Substitutions in a minibinder against MazF

The target is the mRNA interferase MazF from Paenibacillus: MGLQRITTLFMRGESYWVELPDGEGSEQEGERPVLIVSNDYGNTFSPVVNVVPMTLEAKKPIPTHALIESSLGLQTVLCEQVMTVDKSRLLSKHLIFSPEDMFKVDKALFNVFFYQGS

The starting design is a minibinder of 71 residues: SKERARRRFKLALSILADIEEGSNFERLKKEIKNDETMKRKIRKFVEAVEKGFDLTPEEQRGLERAEELVQ

Structure prediction before any mutation:
């Protein structure tokens, strides 16, 4: 049975490497870390998840960015770039966010929709 | 485009519904309690959604969360 593997595979607050399409002005390499922000019911039963990309590049501090410190250094979660991806694009696990890191992300996601004049 | 903006509004409602109830949403409510500029922006968002969108049940929950924030 693959049931147990499904229930532990993708969770809100887990970051994964993902293979992104070329040509969007992104970095030279095709793999990029993303954070899962969809709820765990959907993460279990849907073929897709909602994710936000992360970067090690220095970024302007704006309300839609969440700044996270990890063993790799300072990382920026670019919540304004939230997107839906098929689970098959998720590669290896990158990081697990603490509850306090997820609060910073939740605030930035909130600001995506209300700070930018939506 | 219009289509992209529409998808973005519907995604916003889903994300609002997904922000963990309890500490995170209640912390947001407290942070904006006296922020009239932010409340005005949220009210404009609610008006746009109510006038122009057919909502799924999940998106309706997100709308209810937005409405709570501006009370």
């Amino acid at each position: 049975m693959g049931l147990q593997r499904i229930t532990t595979l993708f969770m809100r607050g887990e970051s994964y490497w993902v293979e992104l399409p070329d040509g969007e002005g992104s970095e030279q390499e095709g793999e990029r870390p993303v954070l899962i922000v969809s709820n765990d019911y959907g993460n279990t039963f849907s073929p897709v998840v909602n994710v936000v990309p992360m970067t090690l590049e220095a970024k302007k501090p704006i309300p839609t960015h969440a700044l996270i410190e990890s063993s790799l250094g300072l990382q920026t979660v670019l919540c304004e770039q939230v997107m839906t991806v098929d689970k098959s694009r998720l590669l290896s696990k990158h990081l697990i966010f603490s509850p306090e890191d997820m609060f910073k992300v939740d605030k930035a996601l909130f600001n995506v929709f209300f700070y930018q004049g939506s | 485009s219009k289509e992209r903006a529409r998808r973005r509004f519907k995604l916003a409602l889903s994300i609002l519904a997904d922000i963990e109830e309890g500490s995170n949403f209640e912390r947001l409510k407290k942070e904006i309690k006296n922020d009239e500029t932010m409340k005005r922006k949220i009210r404009k968002f609610v008006e746009a959604v109510e006038k122009g969108f057919d909502l799924t049940p999940e998106e309706q929950r997100g709308l209810e969360r937005a409405e709570e924030l501006v009370q």

The site centres on a helical stretch of the target that displays the hydrophobic F103, L109, F110, F113 and F114 alongside the charged E100, D106 and K107. The target's N39, Y41, N50 and V82 offer further surface, and the binder meets the site with four helices. Every structure and effect reported here comes from computation, and none from measurement. Each mutant is made from, and compared with, the parent sequence, meaning the best design up to that point.

1. True or false: does F45Q strengthen binding to the target? Result: False; predicted binding is essentially unchanged. In helix 3, the binder's F45 rests against target F114, whereas glutamine only grazes target F113, F114 and S118. Binder L16 also loses touch with F114. These contacts seem dispensable here, and the parent sequence keeps F45.

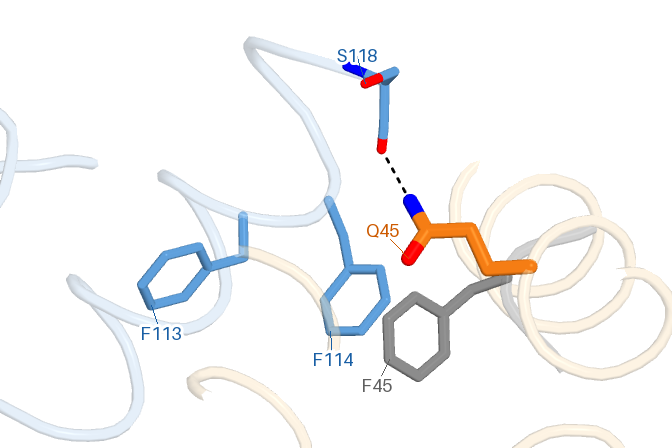
F45Q near target F113, F114 and S118, with the old binder laid onto the new pose, the old side chain gray, the new one orange and target residues blue. Throughout, dashed lines are the polar contacts of just the one model drawn; only those that persist from model to model count as bonds in the text.

2. What is the verdict on A12W with E31Y: tighter, looser or the same binding? Result: Looser, by prediction. In the parent sequence, A12 of helix 1 sits against target F113, and E31 of helix 2 forms a salt bridge with target K107. The mutant cannot be placed reliably, so its contacts are unknown. Tryptophan may be too bulky for alanine's space, and tyrosine lacks the charge to pair with lysine, but either could be responsible. Neither is kept.

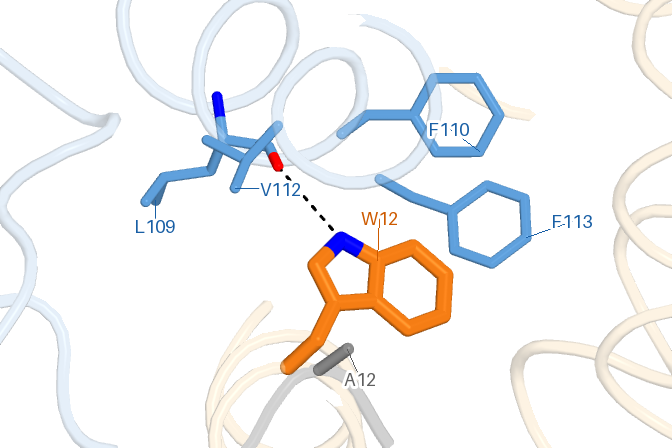
A12W with target L109, F110, V112 and F113.

3. Is M38V with K41Q harmful or helpful? Result: Helpful, apparently, in the model. Both lie in helix 3. Methionine reaches target F110 and F114, while the shorter valine touches F110 alone. Glutamine settles against F114, which lysine only brushes. Elsewhere, binder R8 gains a hydrogen bond to the backbone of target V112 and contact with F113, and binder D18 trades packing on target N39 for a hydrogen bond to N50. The helices may seat better, though the credit cannot be divided. This mutant becomes the parent sequence.

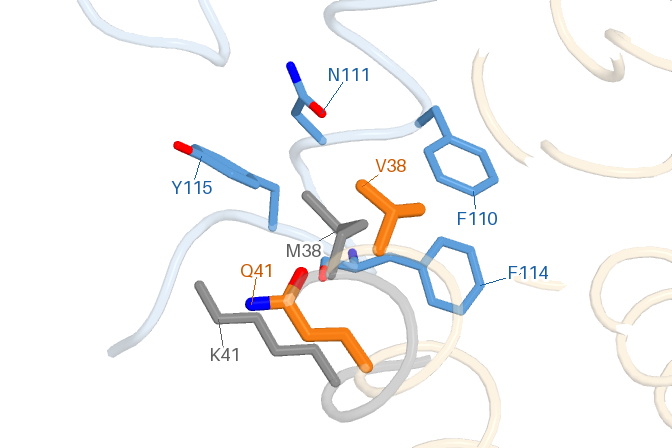
M38V and K41Q with target F110, N111, F114 and Y115.

4. Which word fits the D18G mutant's binding: stronger or weaker? Result: Stronger, as predicted by the model. In helix 1, D18 lies against target V37 and S38 and hydrogen bonds to N39 and N50. Glycine only skims target R12 and N39, but binder L11 gains packing on target N50 and V82, and the backbone of binder S14 hydrogen bonds to N39. Removing the side chain plausibly lets the helix fit more closely and avoids the cost of burying a charge. D18G is carried forward.

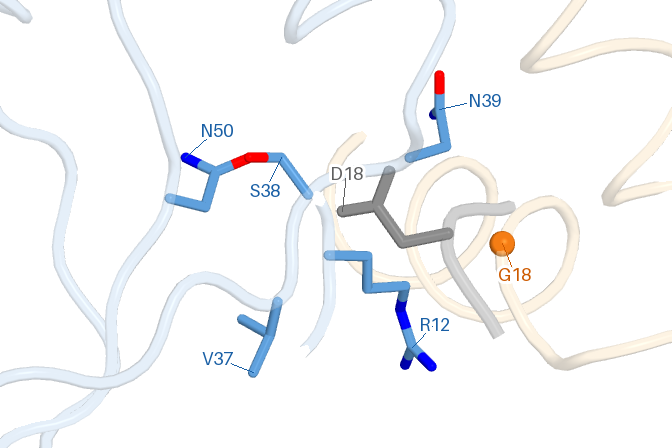
D18G with target R12, V37, S38, N39 and N50.

5. A basic question: what do I42V, P57E and E58I together do to affinity? Result: They raise the predicted affinity. Valine preserves the contacts of helix 3 with target F110 and F114. In helix 4, position 57 makes no lasting contact as either residue. E58 touches target N39 and Y41, and isoleucine keeps only Y41. A nonpolar side chain may suit that aromatic ring better, but no substitution is tested alone. All three enter the parent sequence.

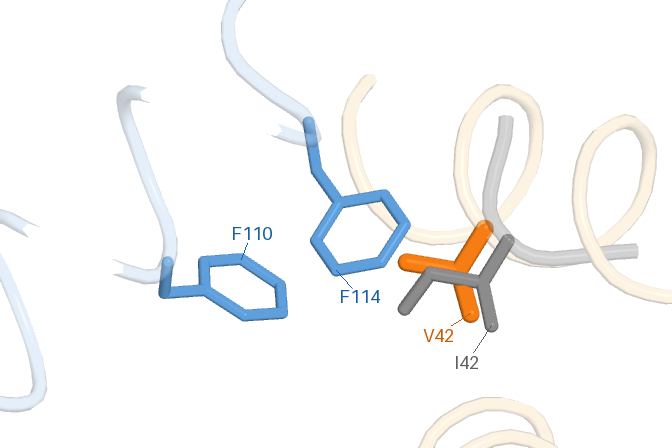
I42V with target F110 and F114.

6. Weaker or stronger: the binder with T37K, Q60E and R61I? Result: Neither, according to the prediction. T37 in helix 3 just reaches target Q116, and lysine loses that faint contact. Positions 60 and 61 in helix 4 stay off the target before and after, which probably explains why their changes in charge go unnoticed. The parent sequence stands.

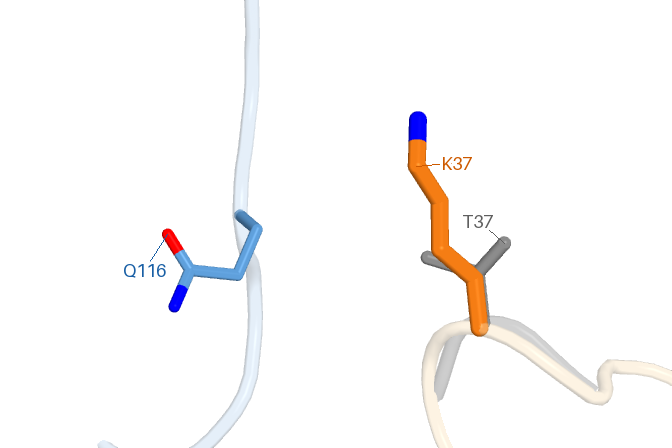
T37K with target Q116.

7. True or false: does L69N strengthen binding to the target? Result: False; predicted binding gets much weaker. L69 in helix 4 lies against target F110, and asparagine makes no stable contact. Binder L28 also comes off F110, and the backbone of S14 loses its bond to target N39. New contacts from binder S14, I15 and L16, to target N50, V37 and F110 respectively, do not compensate. A polar amide likely disrupts the hydrophobic cluster around F110. Leucine stays.

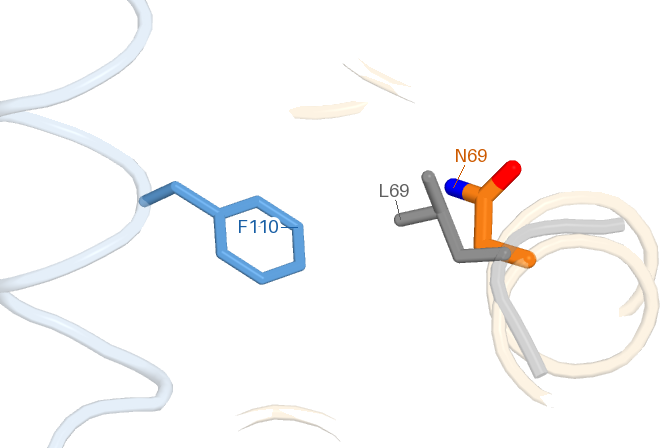
L69N with target F110.

8. What is the verdict on A5I with E26K: tighter, looser or the same? Result: About the same, as computed. Neither position 5 in helix 1 nor position 26 in helix 2 engages the target in either design, so the added bulk and reversed charge presumably have little to act on. Neither substitution is adopted.

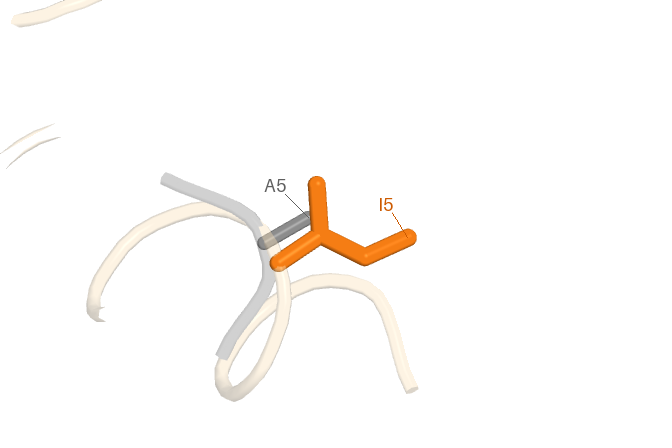
A5I, with no target residue near enough to draw.

9. Is T37K on its own harmful or helpful? Result: Neither, apparently, in the prediction. Threonine's glancing contact with target Q116 again disappears, and lysine finds no partner. That contact appears to contribute little, and the parent sequence keeps T37.

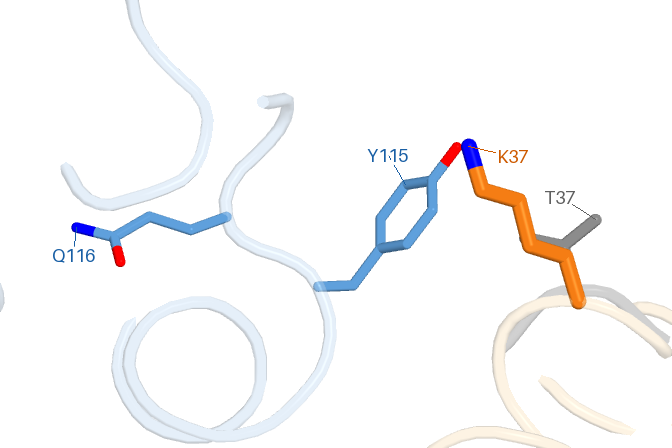
T37K with target Y115 and Q116.

10. Which word fits binding with G18D, R27L and I58S: stronger or weaker? Result: Weaker, by a large predicted margin. The restored aspartate presses on target R12 and N39 and hydrogen bonds to the N39 backbone. In helix 2, leucine retains R27's contact with target F103 but forfeits its salt bridge to E100. Serine exchanges packing on target Y41 for a hydrogen bond to N39. Elsewhere, the binder loses the bonds from R8 to the target V112 backbone and from the S14 backbone to N39, along with E31's contact with F103, while L16 gains F110. The decline fits the earlier preference for G18, but any of the three may contribute, and none is kept.

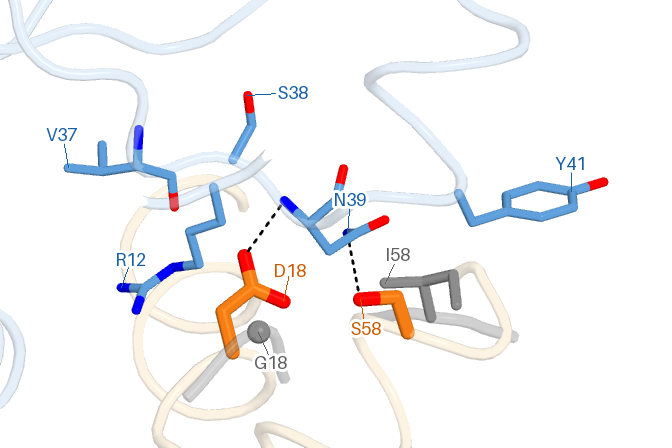
G18D and I58S with target R12, V37, S38, N39 and Y41.

11. Simply put, what does T56D do to affinity? Result: It leaves the predicted affinity about where it is. This binder loop position has no persistent contact with the target as threonine or aspartate, so the new charge probably just faces solvent. The parent sequence is unchanged.

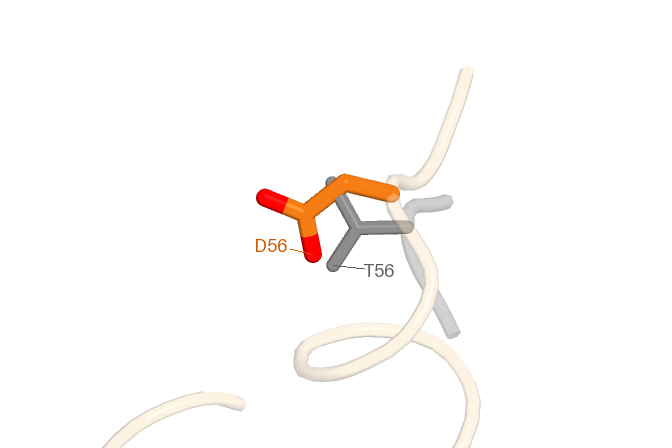
T56D, with no target residue within drawing range.

12. Weaker or stronger: the binder with N34D, Q60E and R61I? Result: Neither, as modelled. Loop position 34 and helix 4 positions 60 and 61 remain clear of the interface. Making these parts of the binder more negative seems to offer nothing, and the mutant is set aside.

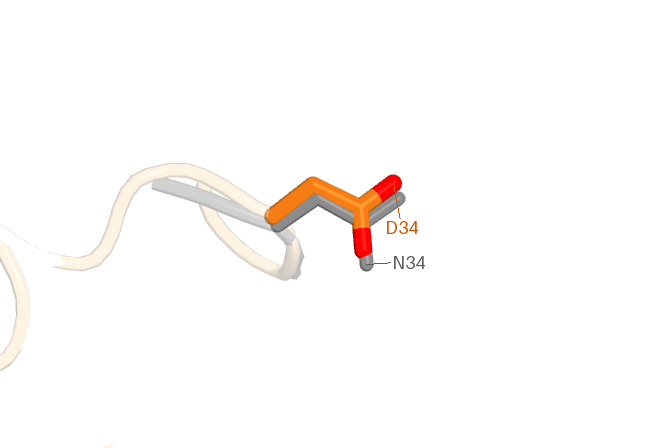
N34D, with no target residue close enough to show.

13. True or false: do A12L, I15D and L28D strengthen binding? Result: False; binding is predicted to be far weaker. In the parent sequence, A12 meets target F113, I15 in the same helix meets L109 and F113, and L28 in helix 2 meets F110. The mutant has no dependable bound arrangement to inspect. Burying carboxylates against these nonpolar residues should be costly, and leucine may crowd position 12, though the effects cannot be separated. All three are dropped.

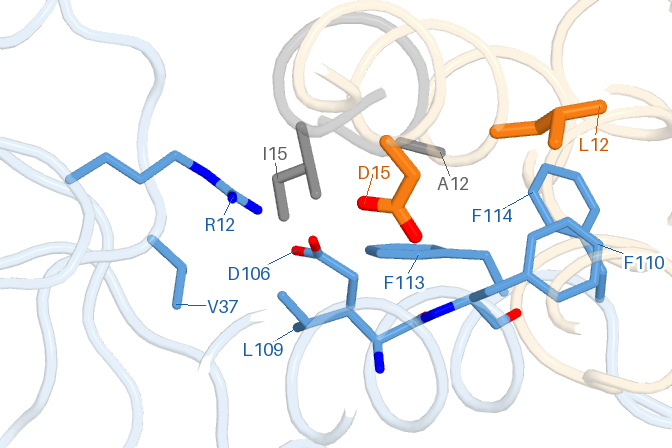
A12L and I15D, with the mutant laid onto the earlier design's pose, near target residues including L109, F110, F113 and F114.

14. What is the verdict on E26K with T37K: tighter, looser or the same? Result: Much the same, by prediction. Neither lysine holds on to the target, and only T37's marginal contact with target Q116 is lost. Extra positive charge here seems immaterial, and the parent sequence remains.

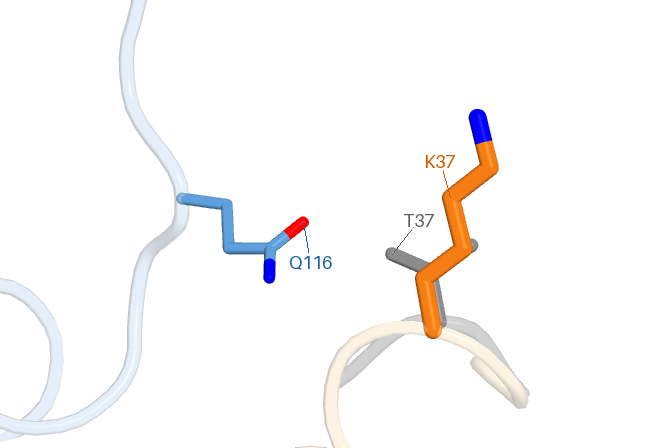
T37K beside target Q116.

15. Is T37K with V46I harmful or helpful? Result: Apparently neither, as computed. Lysine once more gives up the light touch on target Q116. Position 46, also in helix 3, makes no regular contact as valine or isoleucine, so the extra carbon likely adds nothing to the interface. Neither is retained.

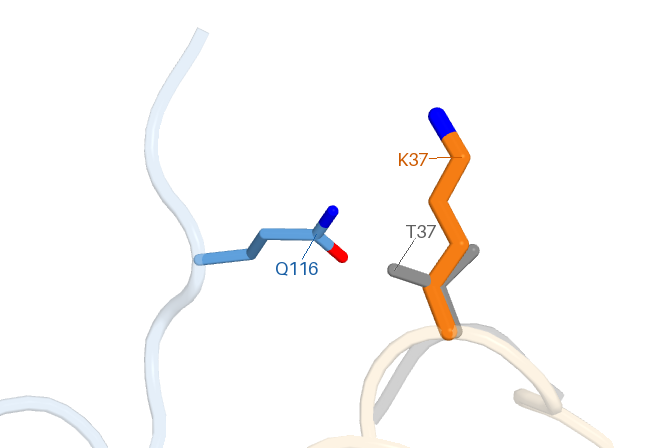
T37K near target Q116.

16. Which word fits binding with I19G, E31D and Q41R: stronger or weaker? Result: Much weaker, the model predicts. Loop residue I19 lies against target D106, whereas glycine only brushes target R12 and N39. E31 rests on target F103, but the shorter aspartate merely grazes K107. Q41 by now only skims target F114, and arginine adds hydrogen bonds to the F114 and Y115 backbone plus packing on Y115. Lost packing and a floppier loop with consecutive glycines may outweigh those gains, though no single cause is established. The parent sequence is kept.

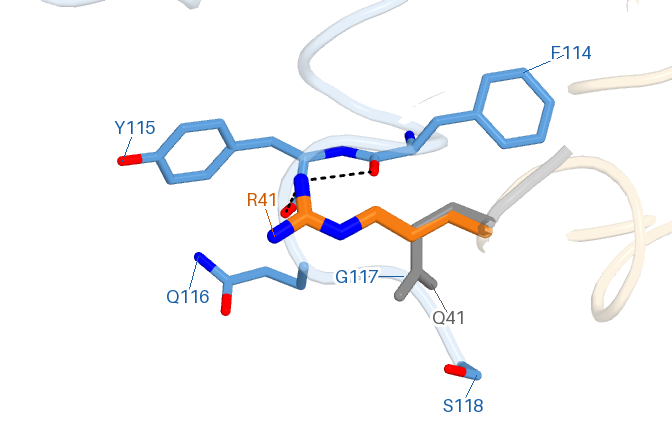
Q41R with target F114, Y115, Q116, G117 and S118.

The best design overall is mutant 5, which carries D18G, M38V, K41Q, I42V, P57E and E58I. It is predicted to bind far better than the starting design, with a confidently modelled interface.

Its sequence is: SKERARRRFKLALSILAGIEEGSNFERLKKEIKNDETVKRQVRKFVEAVEKGFDLTEIEQRGLERAEELVQ

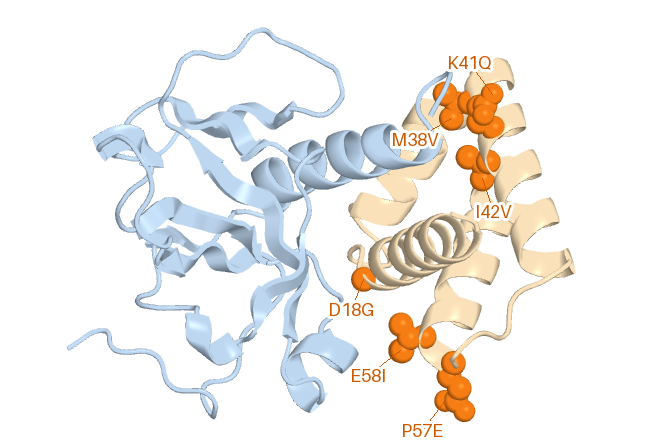
The whole final complex, with the target pale blue, the binder pale orange and side chains that differ from the start as orange spheres.

What does this target want from a binder? The predictions favor nonpolar cover for its aromatic patch. Binder L28, I32, V38, V42 and L69 surround target F110, with L69 the best supported by a single substitution. Binder L11, A12 and I15 cover target F113, while L16, V42 and F45 meet F114, although glutamine is tolerated at 45.

At the edge, the predictions favor glycine over aspartate at binder position 18, with S14 hydrogen bonding to target N39. The best design also pairs R27 with target E100, bonds R8 and N24 to the target backbone, and sets I19 against target D106, E31 against F103 and I58 against Y41. The individual worth of these contacts is untested.

The predictions argue against a polar residue at binder position 69. Less directly, since those substitutions come in groups, they discourage bulk at 12, charges at 15 and 28, losing the positive charge at 27 and shortening the side chains at 19, 31 and 58. The changes tried at binder positions 5, 26, 34, 37, 46, 56, 60 and 61, at or beyond the rim of the interface, make little predicted difference.